The target is the peptidase A2 domain-containing protein of Haemonchus contortus.

Target sequence: MKLSGKGSEESDLIGERLTISLKVLGEQCQALVDTGSMISIVPVELLAKAQDKGVDLDSLSMIPKAKLKPVYDASDRRMDFLAAVYLEVELKDGCNQEVAFHISPRKEGEVIVGMNALSKLGIKMIIGKDPREENGKGARLERENKVMVAE

Starting minibinder sequence: MTKEERREKYREYLPPEIFDEVTPLLSKPLSLEEVKELGKKLKKKIKKITSSEKRKKLLEAVDYFVESAEKIDKERRGSYLLFMFYLFAQ

Modelled complex:
């Protein structure tokens, strides 16, 4: 896998976003991987779309807004969430795990996978030289399959 | 689950006056102008609710509905409103 944003001289100011493809609520989407976030986030519009497709929201395990602990962004502003919900997340390799998502009221939000989800999904960050590339430096994510990789 | 079944599940979450106002709208499209008018009408009814906690939650749900309806297909705005009531009733 090629690391985005590691191009030699194309941009020193802005790196590329790290995304993974996943399926949630029957929707295939590109999720932003955010190792700086302790939480995962789903936009409310995705839930509304699922409801229109016939998903029974009462079948989901919801955490009411009143039980949510405060969450702050990088500017120490309190973020606003409607509730949280446990959703099944499926990756391209067939990995299927239940992940807790805070539900964002923002209309144009994206799915964000934070630290609460990364280990459950078998995703780890490799910091330093990537052995498979030999001349690369930086961080990347990979699917963990220690039985096969360990030789 | 059908739209009718989802609709009936909300009967326990909402005062009858609010439920009766919304349920006829679930089967037809709502323009953004109709959304704004519905929001005003619902807020008037909700302000008469004596429980301040329930009143506050339902007003917040209507505010989010009106603010976000443009991102929802006009045919789905009625069921989207019920979804907002469900979330805020939690």
């Amino acid at each position: 896998m090629k690391l985005s944003g590691k191009g030699s001289e194309e941009s020193d100011l802005i790196g590329e976003r790290l995304t993974i493809s996943l399926k949630v609520l029957g929707e295939q989407c590109q999720a932003l991987v955010d190792t700086g976030s302790m939480i995962s986030i789903v936009p409310v519009e995705l839930l509304a779309k699922a409801q229109d497709k016939g998903v029974d929201l009462d079948s989901l395990s919801m955490i009411p807004k009143a039980k949510l602990k405060p969450v702050y962004d990088a500017s120490d502003r309190r973020m606003d969430f409607l509730a949280a919900v446990y959703l099944e997340v499926e990756l391209k390799d067939g990995c299927n795990q239940e992940v807790a998502f805070h539900i964002s009221p923002r209309k144009e939000g994206e799915v964000i996978v934070g630290m609460n989800a990364l280990s459950k999904l078998g995703i780890k960050m490799i910091i330093g030289k990537d052995p498979r590339e030999e001349n690369g430096k930086g961080a990347r994510l990979e699917r963990e399959n220690k039985v096969m990789v360990a030789e | 689950m059908t739209k009718e079944e989802r609709r009936e599940k909300y009967r326990e979450y909402l005062p009858p006056e609010i439920f009766d106002e919304v349920t006829p709208l679930l089967s037809k499209p709502l323009s953004l102008e109709e959304v704004k008018e519905l929001g005003k009408k619902l807020k008037k009814k909700i302000k008469k609710i004596t429980s301040s906690e329930k009143r506050k939650k339902l007003l917040e749900a209507v505010d989010y509905f009106v603010e976000s309806a443009e991102k929802i297909d006009k045919e789905r705005r009625g069921s989207y409103l019920l979804f907002m009531f469900y979330l805020f009733a939690q």

All structures and binding effects described here are computed predictions, and none has been measured.

## Step 1: Positions 6, 9 and 67

What does Arg6Lys/Lys9Arg/Glu67Leu do to the binder? Arg6 has no lasting contact with the target, Lys9 grazes target Asp58, and Glu67 lies against target Lys107, with a hydrogen bond involving the backbone.

The combination is predicted to be tolerated, with no real gain, so the starting design remains the baseline. Lys6 and Arg9 behave like their predecessors, as might be expected when charge is conserved. Leu67 only brushes target Lys107, suggesting that the lost hydrogen bond matters little.

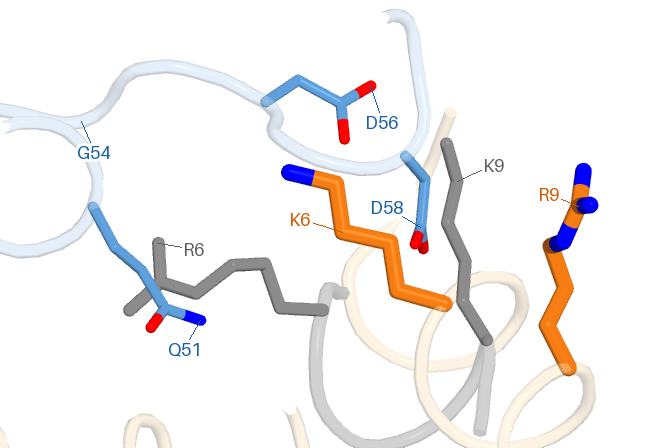
Arg6Lys and Lys9Arg near target Asp56 and Asp58, with old side chains in gray, new ones in orange and target residues in blue. Only one of the repeated predictions is pictured each time, with dashes for its possible hydrogen bonds; the text goes by what most predictions agree on, which may be fewer bonds.

## Step 2: Position 73

How does Asp73Thr fare? The binder's Asp73 sits in a loop and makes no consistent contact with the target.

The modelled interface improves, and Thr73 joins the baseline. It rests against target Asp52, while binder Glu67 gains a salt bridge to target Lys107. Removing a negative charge probably lets this loop approach the acidic target residue more easily.

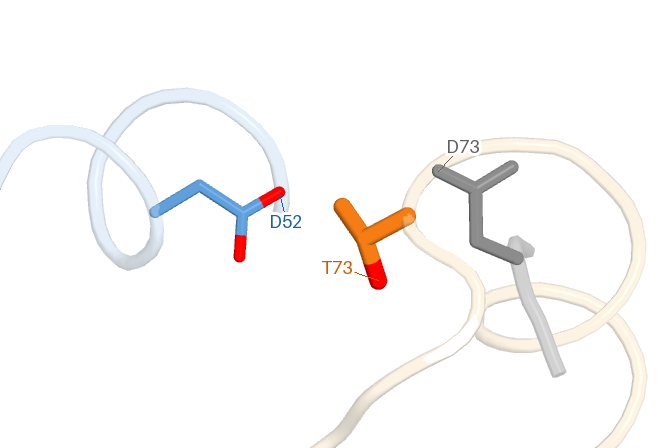
Asp73Thr beside target Asp52.

## Step 3: Positions 6 and 88

What follows from Arg6Lys/Phe88Tyr? In the current baseline, Arg6 touches target Asp58 and hydrogen-bonds to its backbone, while Phe88 leans on target Leu82.

Predicted affinity is higher, and both substitutions are carried forward. Lys6 forms salt bridges with target Asp56 and Asp58, and Tyr88 keeps the leucine contact. The charge pairing is a plausible explanation, but Arg6Lys was also part of the neutral first step, and neither substitution is tested alone.

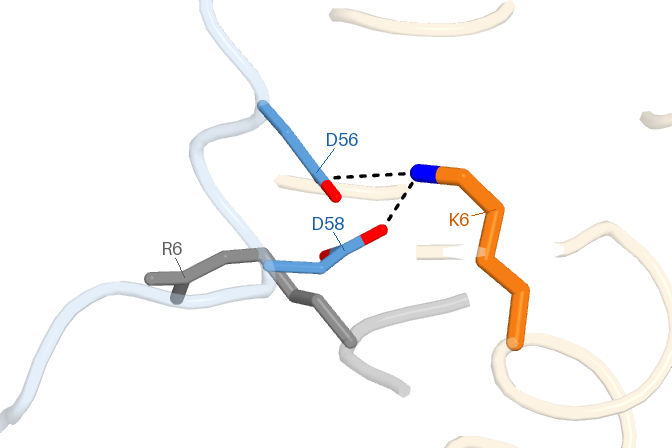
Arg6Lys with target Asp56 and Asp58.

## Step 4: Positions 10 and 77

What happens with Tyr10Arg/Arg77Tyr? The binder's Tyr10 contacts and hydrogen-bonds to target Asp58, and Arg77 forms a salt bridge with target Asp52.

The pair is predicted to be severely damaging and is dropped. The calculation cannot place this variant reliably on the target, so there are no new contacts to interpret. Losing either polar interaction could be responsible.

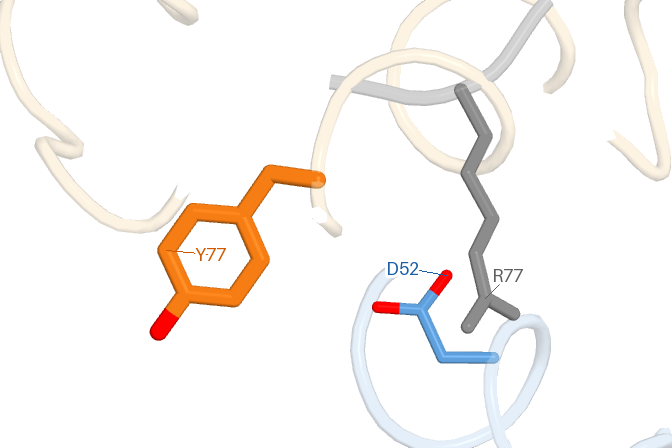
Arg77Tyr near target Asp52, with the variant laid onto the baseline's pose.

## Step 5: Positions 6 and 71

How does the interface respond to Lys6Glu/Lys71Arg? Binder Lys6 pairs with target Asp56 and Asp58, whereas Lys71 only skims target Lys107.

The modelled interface deteriorates, and the baseline stands. Arg71 gains a salt bridge to target Glu45, but Glu6, now touching target Ser59, puts a negative charge close to target Asp56. That repulsion may outweigh the gain, even though binder Lys3 and Arg7 pick up salt bridges to the acidic loop.

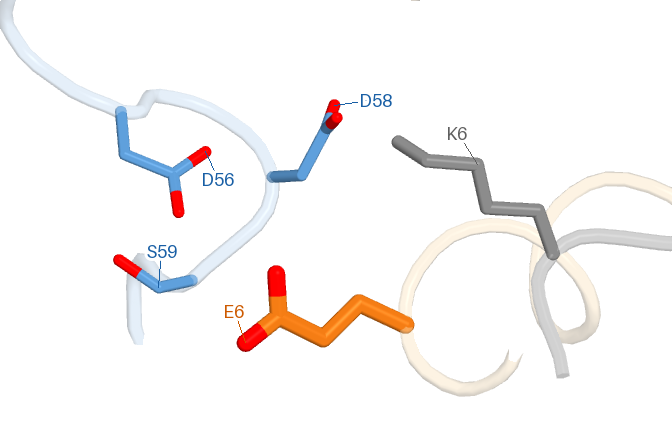
Lys6Glu near target Asp56, Asp58 and Ser59.

## Step 6: Positions 76 and 80

What is the effect of Arg76Ile/Tyr80Leu? At this point, binder Arg76 makes a salt bridge to target Glu45, and Tyr80 sits against Ala48 in the same target helix.

The variant is strongly disfavored by the calculation, which finds no dependable binding arrangement, and it is set aside. Aliphatic side chains offer neither arginine's charge nor tyrosine's broad ring, and either loss could matter.

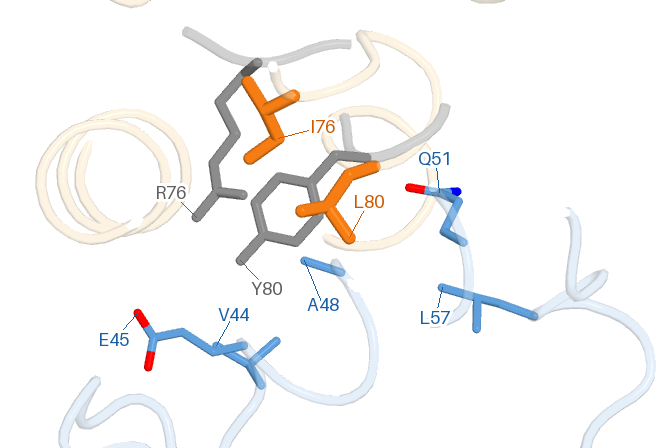
Arg76Ile and Tyr80Leu facing target Glu45, Ala48 and Gln51.

## Step 7: Positions 77 and 80

Where does Arg77Ser/Tyr80Ile lead? The binder's Arg77 pairs with target Asp52, and Tyr80 covers target Ala48.

Predicted affinity is far lower, so the baseline is unchanged. Again, the model settles on no trustworthy complex. As in the previous step, a salt bridge and an aromatic ring disappear together, and their effects cannot be separated.

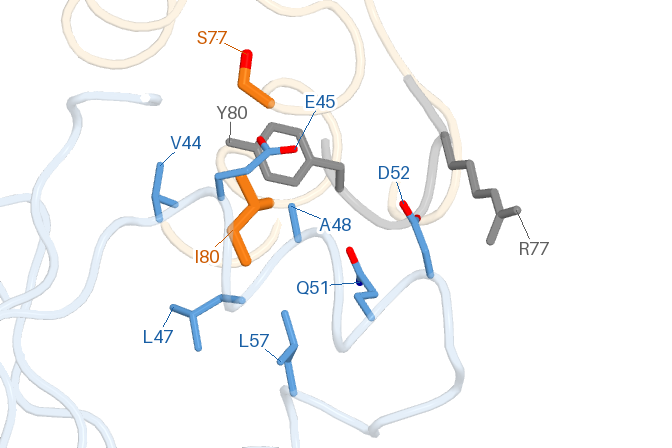
Arg77Ser and Tyr80Ile near target Ala48, Gln51 and Asp52.

## Step 8: Position 76

What does Arg76His do on its own? It replaces the binder arginine that pairs with target Glu45.

This substitution is predicted to be damaging and is not kept. His76 touches target Asp52 but forms no salt bridge, and binder Lys71 pairs with Glu45 instead. Histidine is shorter and mostly uncharged at neutral pH, which likely makes it a weaker partner for this acidic helix.

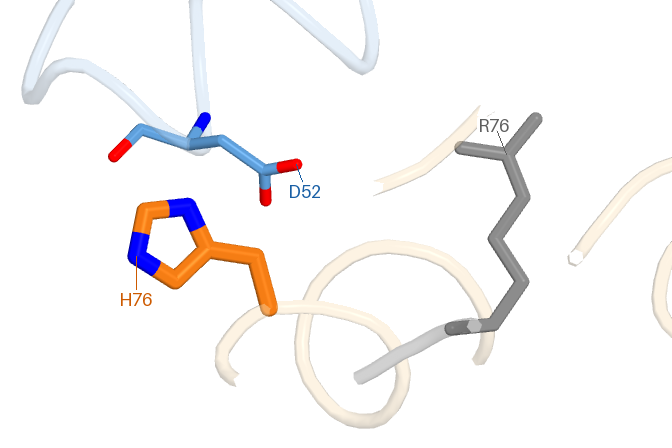
Arg76His beside target Asp52.

## Step 9: Positions 64, 85 and 88

What comes of Tyr64Arg/Phe85Leu/Tyr88Phe? Binder Tyr64 touches target Val44 and Pro105 and hydrogen-bonds to the proline's backbone. Phe85 has no regular target contact, and Tyr88 meets target Leu82.

The set is favored by the calculation and becomes the baseline. Arg64 keeps the backbone hydrogen bond, lies along target Lys107 and adds a salt bridge to target Glu45. Leu85 stays off the interface, while the restored Phe88 reaches both Leu82 and Pro105 of the target. The added salt bridge is an appealing explanation, though the gain belongs to the three substitutions together.

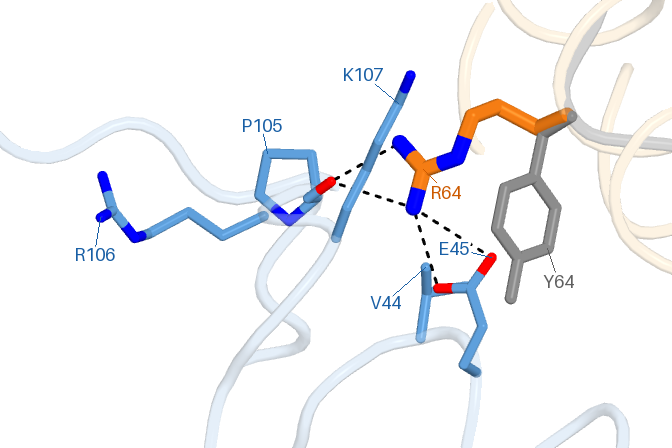
Tyr64Arg among target Val44, Glu45, Pro105 and Lys107.

## Step 10: Positions 7, 79 and 87

How does Arg7Leu/Ser79Val/Leu87Val perform? In the binder, Arg7 makes a salt bridge to target Asp58, Ser79 hydrogen-bonds to target Gln51, and Leu87 rests on target Leu82.

The modelled interface deteriorates sharply, and none of the three is retained. Leu7 loses touch with the target. The valines still meet the same target residues, but Val79 has no hydroxyl for hydrogen bonding. Losing two polar links probably contributes, as might the shorter side chain at 87.

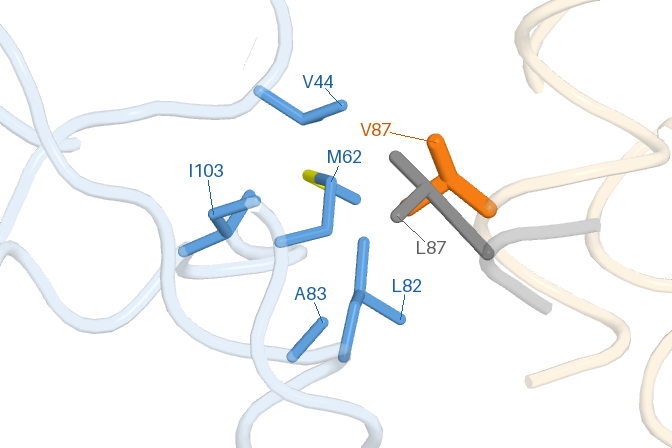
Leu87Val near target Met62, Leu82 and Ile103.

## Step 11: Position 64

What about Arg64Asn? The binder's Arg64 connects target Glu45 with the target loop holding Pro105 and Lys107.

Predicted affinity falls steeply, so arginine stays. Asn64 makes only glancing contact with that loop and loses both the salt bridge and the backbone hydrogen bond. Tyrosine and arginine could each make that hydrogen bond, which suggests that reach matters here as well as charge.

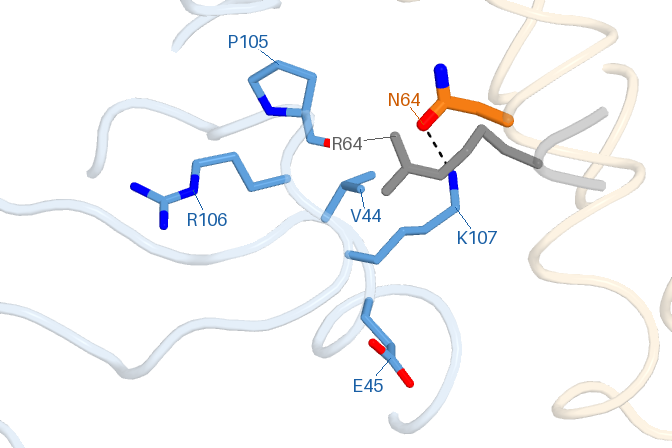
Arg64Asn with target Glu45, Pro105 and Lys107.

## Step 12: Positions 67 and 83

What changes with Glu67Tyr/Phe83Tyr? Binder Glu67 forms a salt bridge with target Lys107, and Phe83 nestles among target Leu47, Leu57 and Met62.

The pair is predicted to be advantageous, and both tyrosines enter the baseline. Tyr67 lies against target Glu45 and Lys107, while Tyr83 preserves the same hydrophobic contacts. Binder Tyr80 also gains contact with target Leu47, and Leu87 with target Met62. Closer packing, or removing an acid near target Glu45, may explain the result, but neither tyrosine can be credited alone.

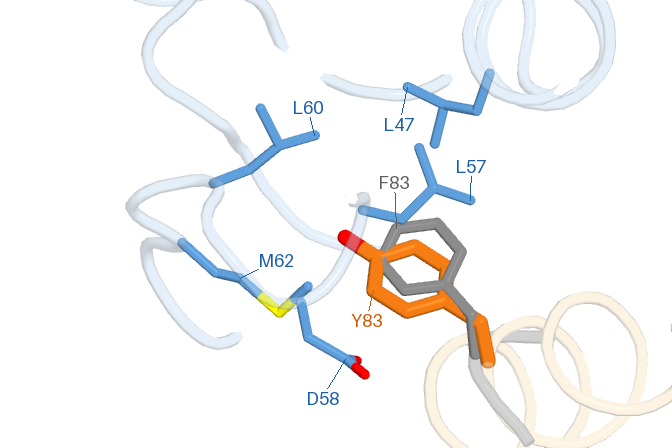
Phe83Tyr among target Leu47, Leu57 and Met62.

## Step 13: Position 76

What does Arg76Ala do? Binder Arg76 now lies over target Ala48, hydrogen-bonds to its backbone and forms a salt bridge with target Asp52.

The calculation strongly disfavors the substitution, and it is discarded. Ala76 makes no sustained contact, and binder Glu75 ends up near the like-charged target Asp52. A methyl group apparently cannot replace the arginine's packing and polar interactions.

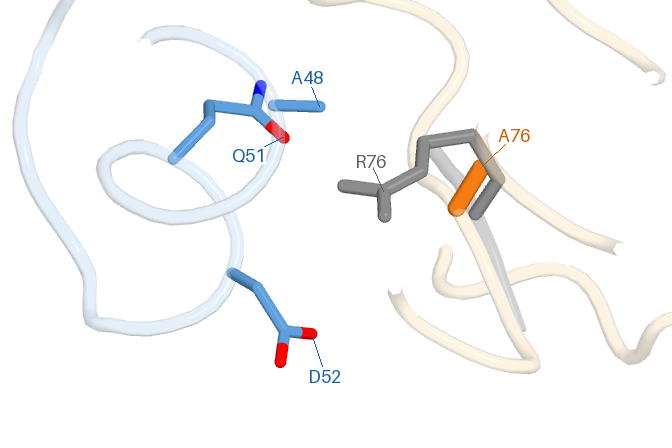
Arg76Ala near target Ala48, Gln51 and Asp52.

## Step 14: Positions 79 and 80

How does Ser79Ala/Tyr80Leu turn out? The binder's Ser79 hydrogen-bonds to target Gln51, and Tyr80 spans target Leu47, Ala48 and Leu57.

Predicted affinity is much lower, leaving the baseline in place. Ala79 scarcely reaches Gln51, and Leu80 holds on to Ala48 alone. Binder Arg64 also loses its salt bridge to target Glu45. Every variant lacking Tyr80 fares badly, which points to a role for the ring, although each carries a second substitution.

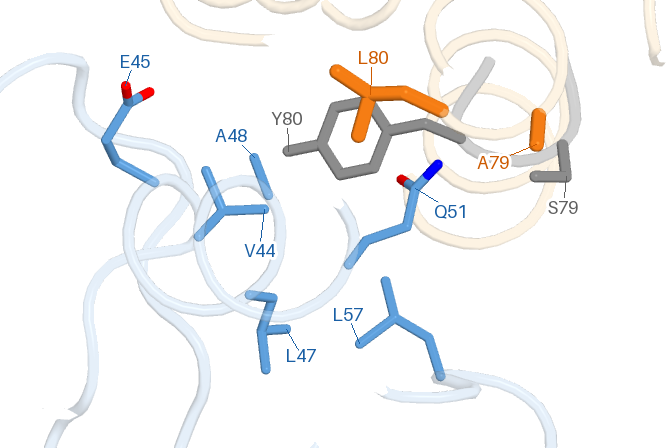
Ser79Ala and Tyr80Leu facing target Leu47, Ala48, Gln51 and Leu57.

## Step 15: Position 76

What is the result of Arg76Tyr? The binder arginine being replaced engages both Ala48 and Asp52 of the target.

The substitution is predicted to be highly damaging and is not adopted. Tyr76 still touches target Ala48, but the backbone hydrogen bond and the salt bridge are gone. Taken with histidine and alanine, this suggests that the site needs arginine's charge and hydrogen bonding, and that bulk is not enough.

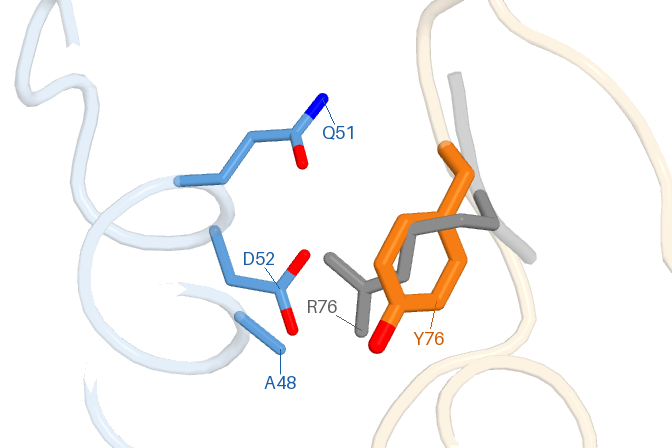
Arg76Tyr near target Ala48, Gln51 and Asp52.

## What this target wants from a binder

The best design comes from step 12 and carries Arg6Lys/Tyr64Arg/Glu67Tyr/Asp73Thr/Phe83Tyr/Phe85Leu. Its interface is confidently modelled and is predicted to be far better than the starting one.

Final sequence: MTKEEKREKYREYLPPEIFDEVTPLLSKPLSLEEVKELGKKLKKKIKKITSSEKRKKLLEAVDRFVYSAEKITKERRGSYLLYMLYLFAQ

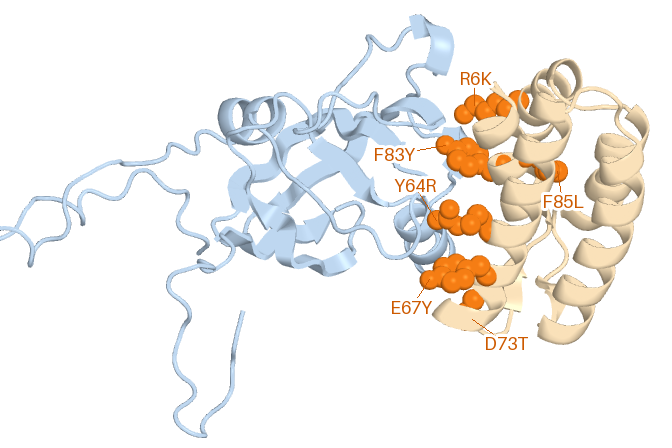
The final complex, with the target in pale blue, the binder in pale orange and side chains that differ from the start as orange spheres.

The predictions favor long, positively charged side chains facing the target's acidic helix. Single substitutions give the clearest support to binder Arg64, which links target Glu45 to the Pro105 backbone, and Arg76, which engages target Ala48 and Asp52. Nearby, neutral threonine is preferred to aspartate at binder position 73.

They also favor large side chains over the target's hydrophobic surface. Binder Tyr80 and Tyr83 cover the patch formed by target Leu47, Ala48, Leu57 and Met62, while Leu87 and Phe88 meet target Leu82. Around the edges, the preferred design has Tyr67 against target Glu45 and Lys107, the Ser79 hydroxyl at target Gln51, and Lys6, Arg7 and Tyr10 at target Asp58. These preferences are less certain because they come from combined substitutions.

The calculations argue against placing acids near target Asp52 or Asp56, shortening the side chain at binder position 64 and replacing Arg76. More tentatively, they discourage removing Arg77 or the Ser79 hydroxyl, or trading the Tyr80 ring for an aliphatic side chain.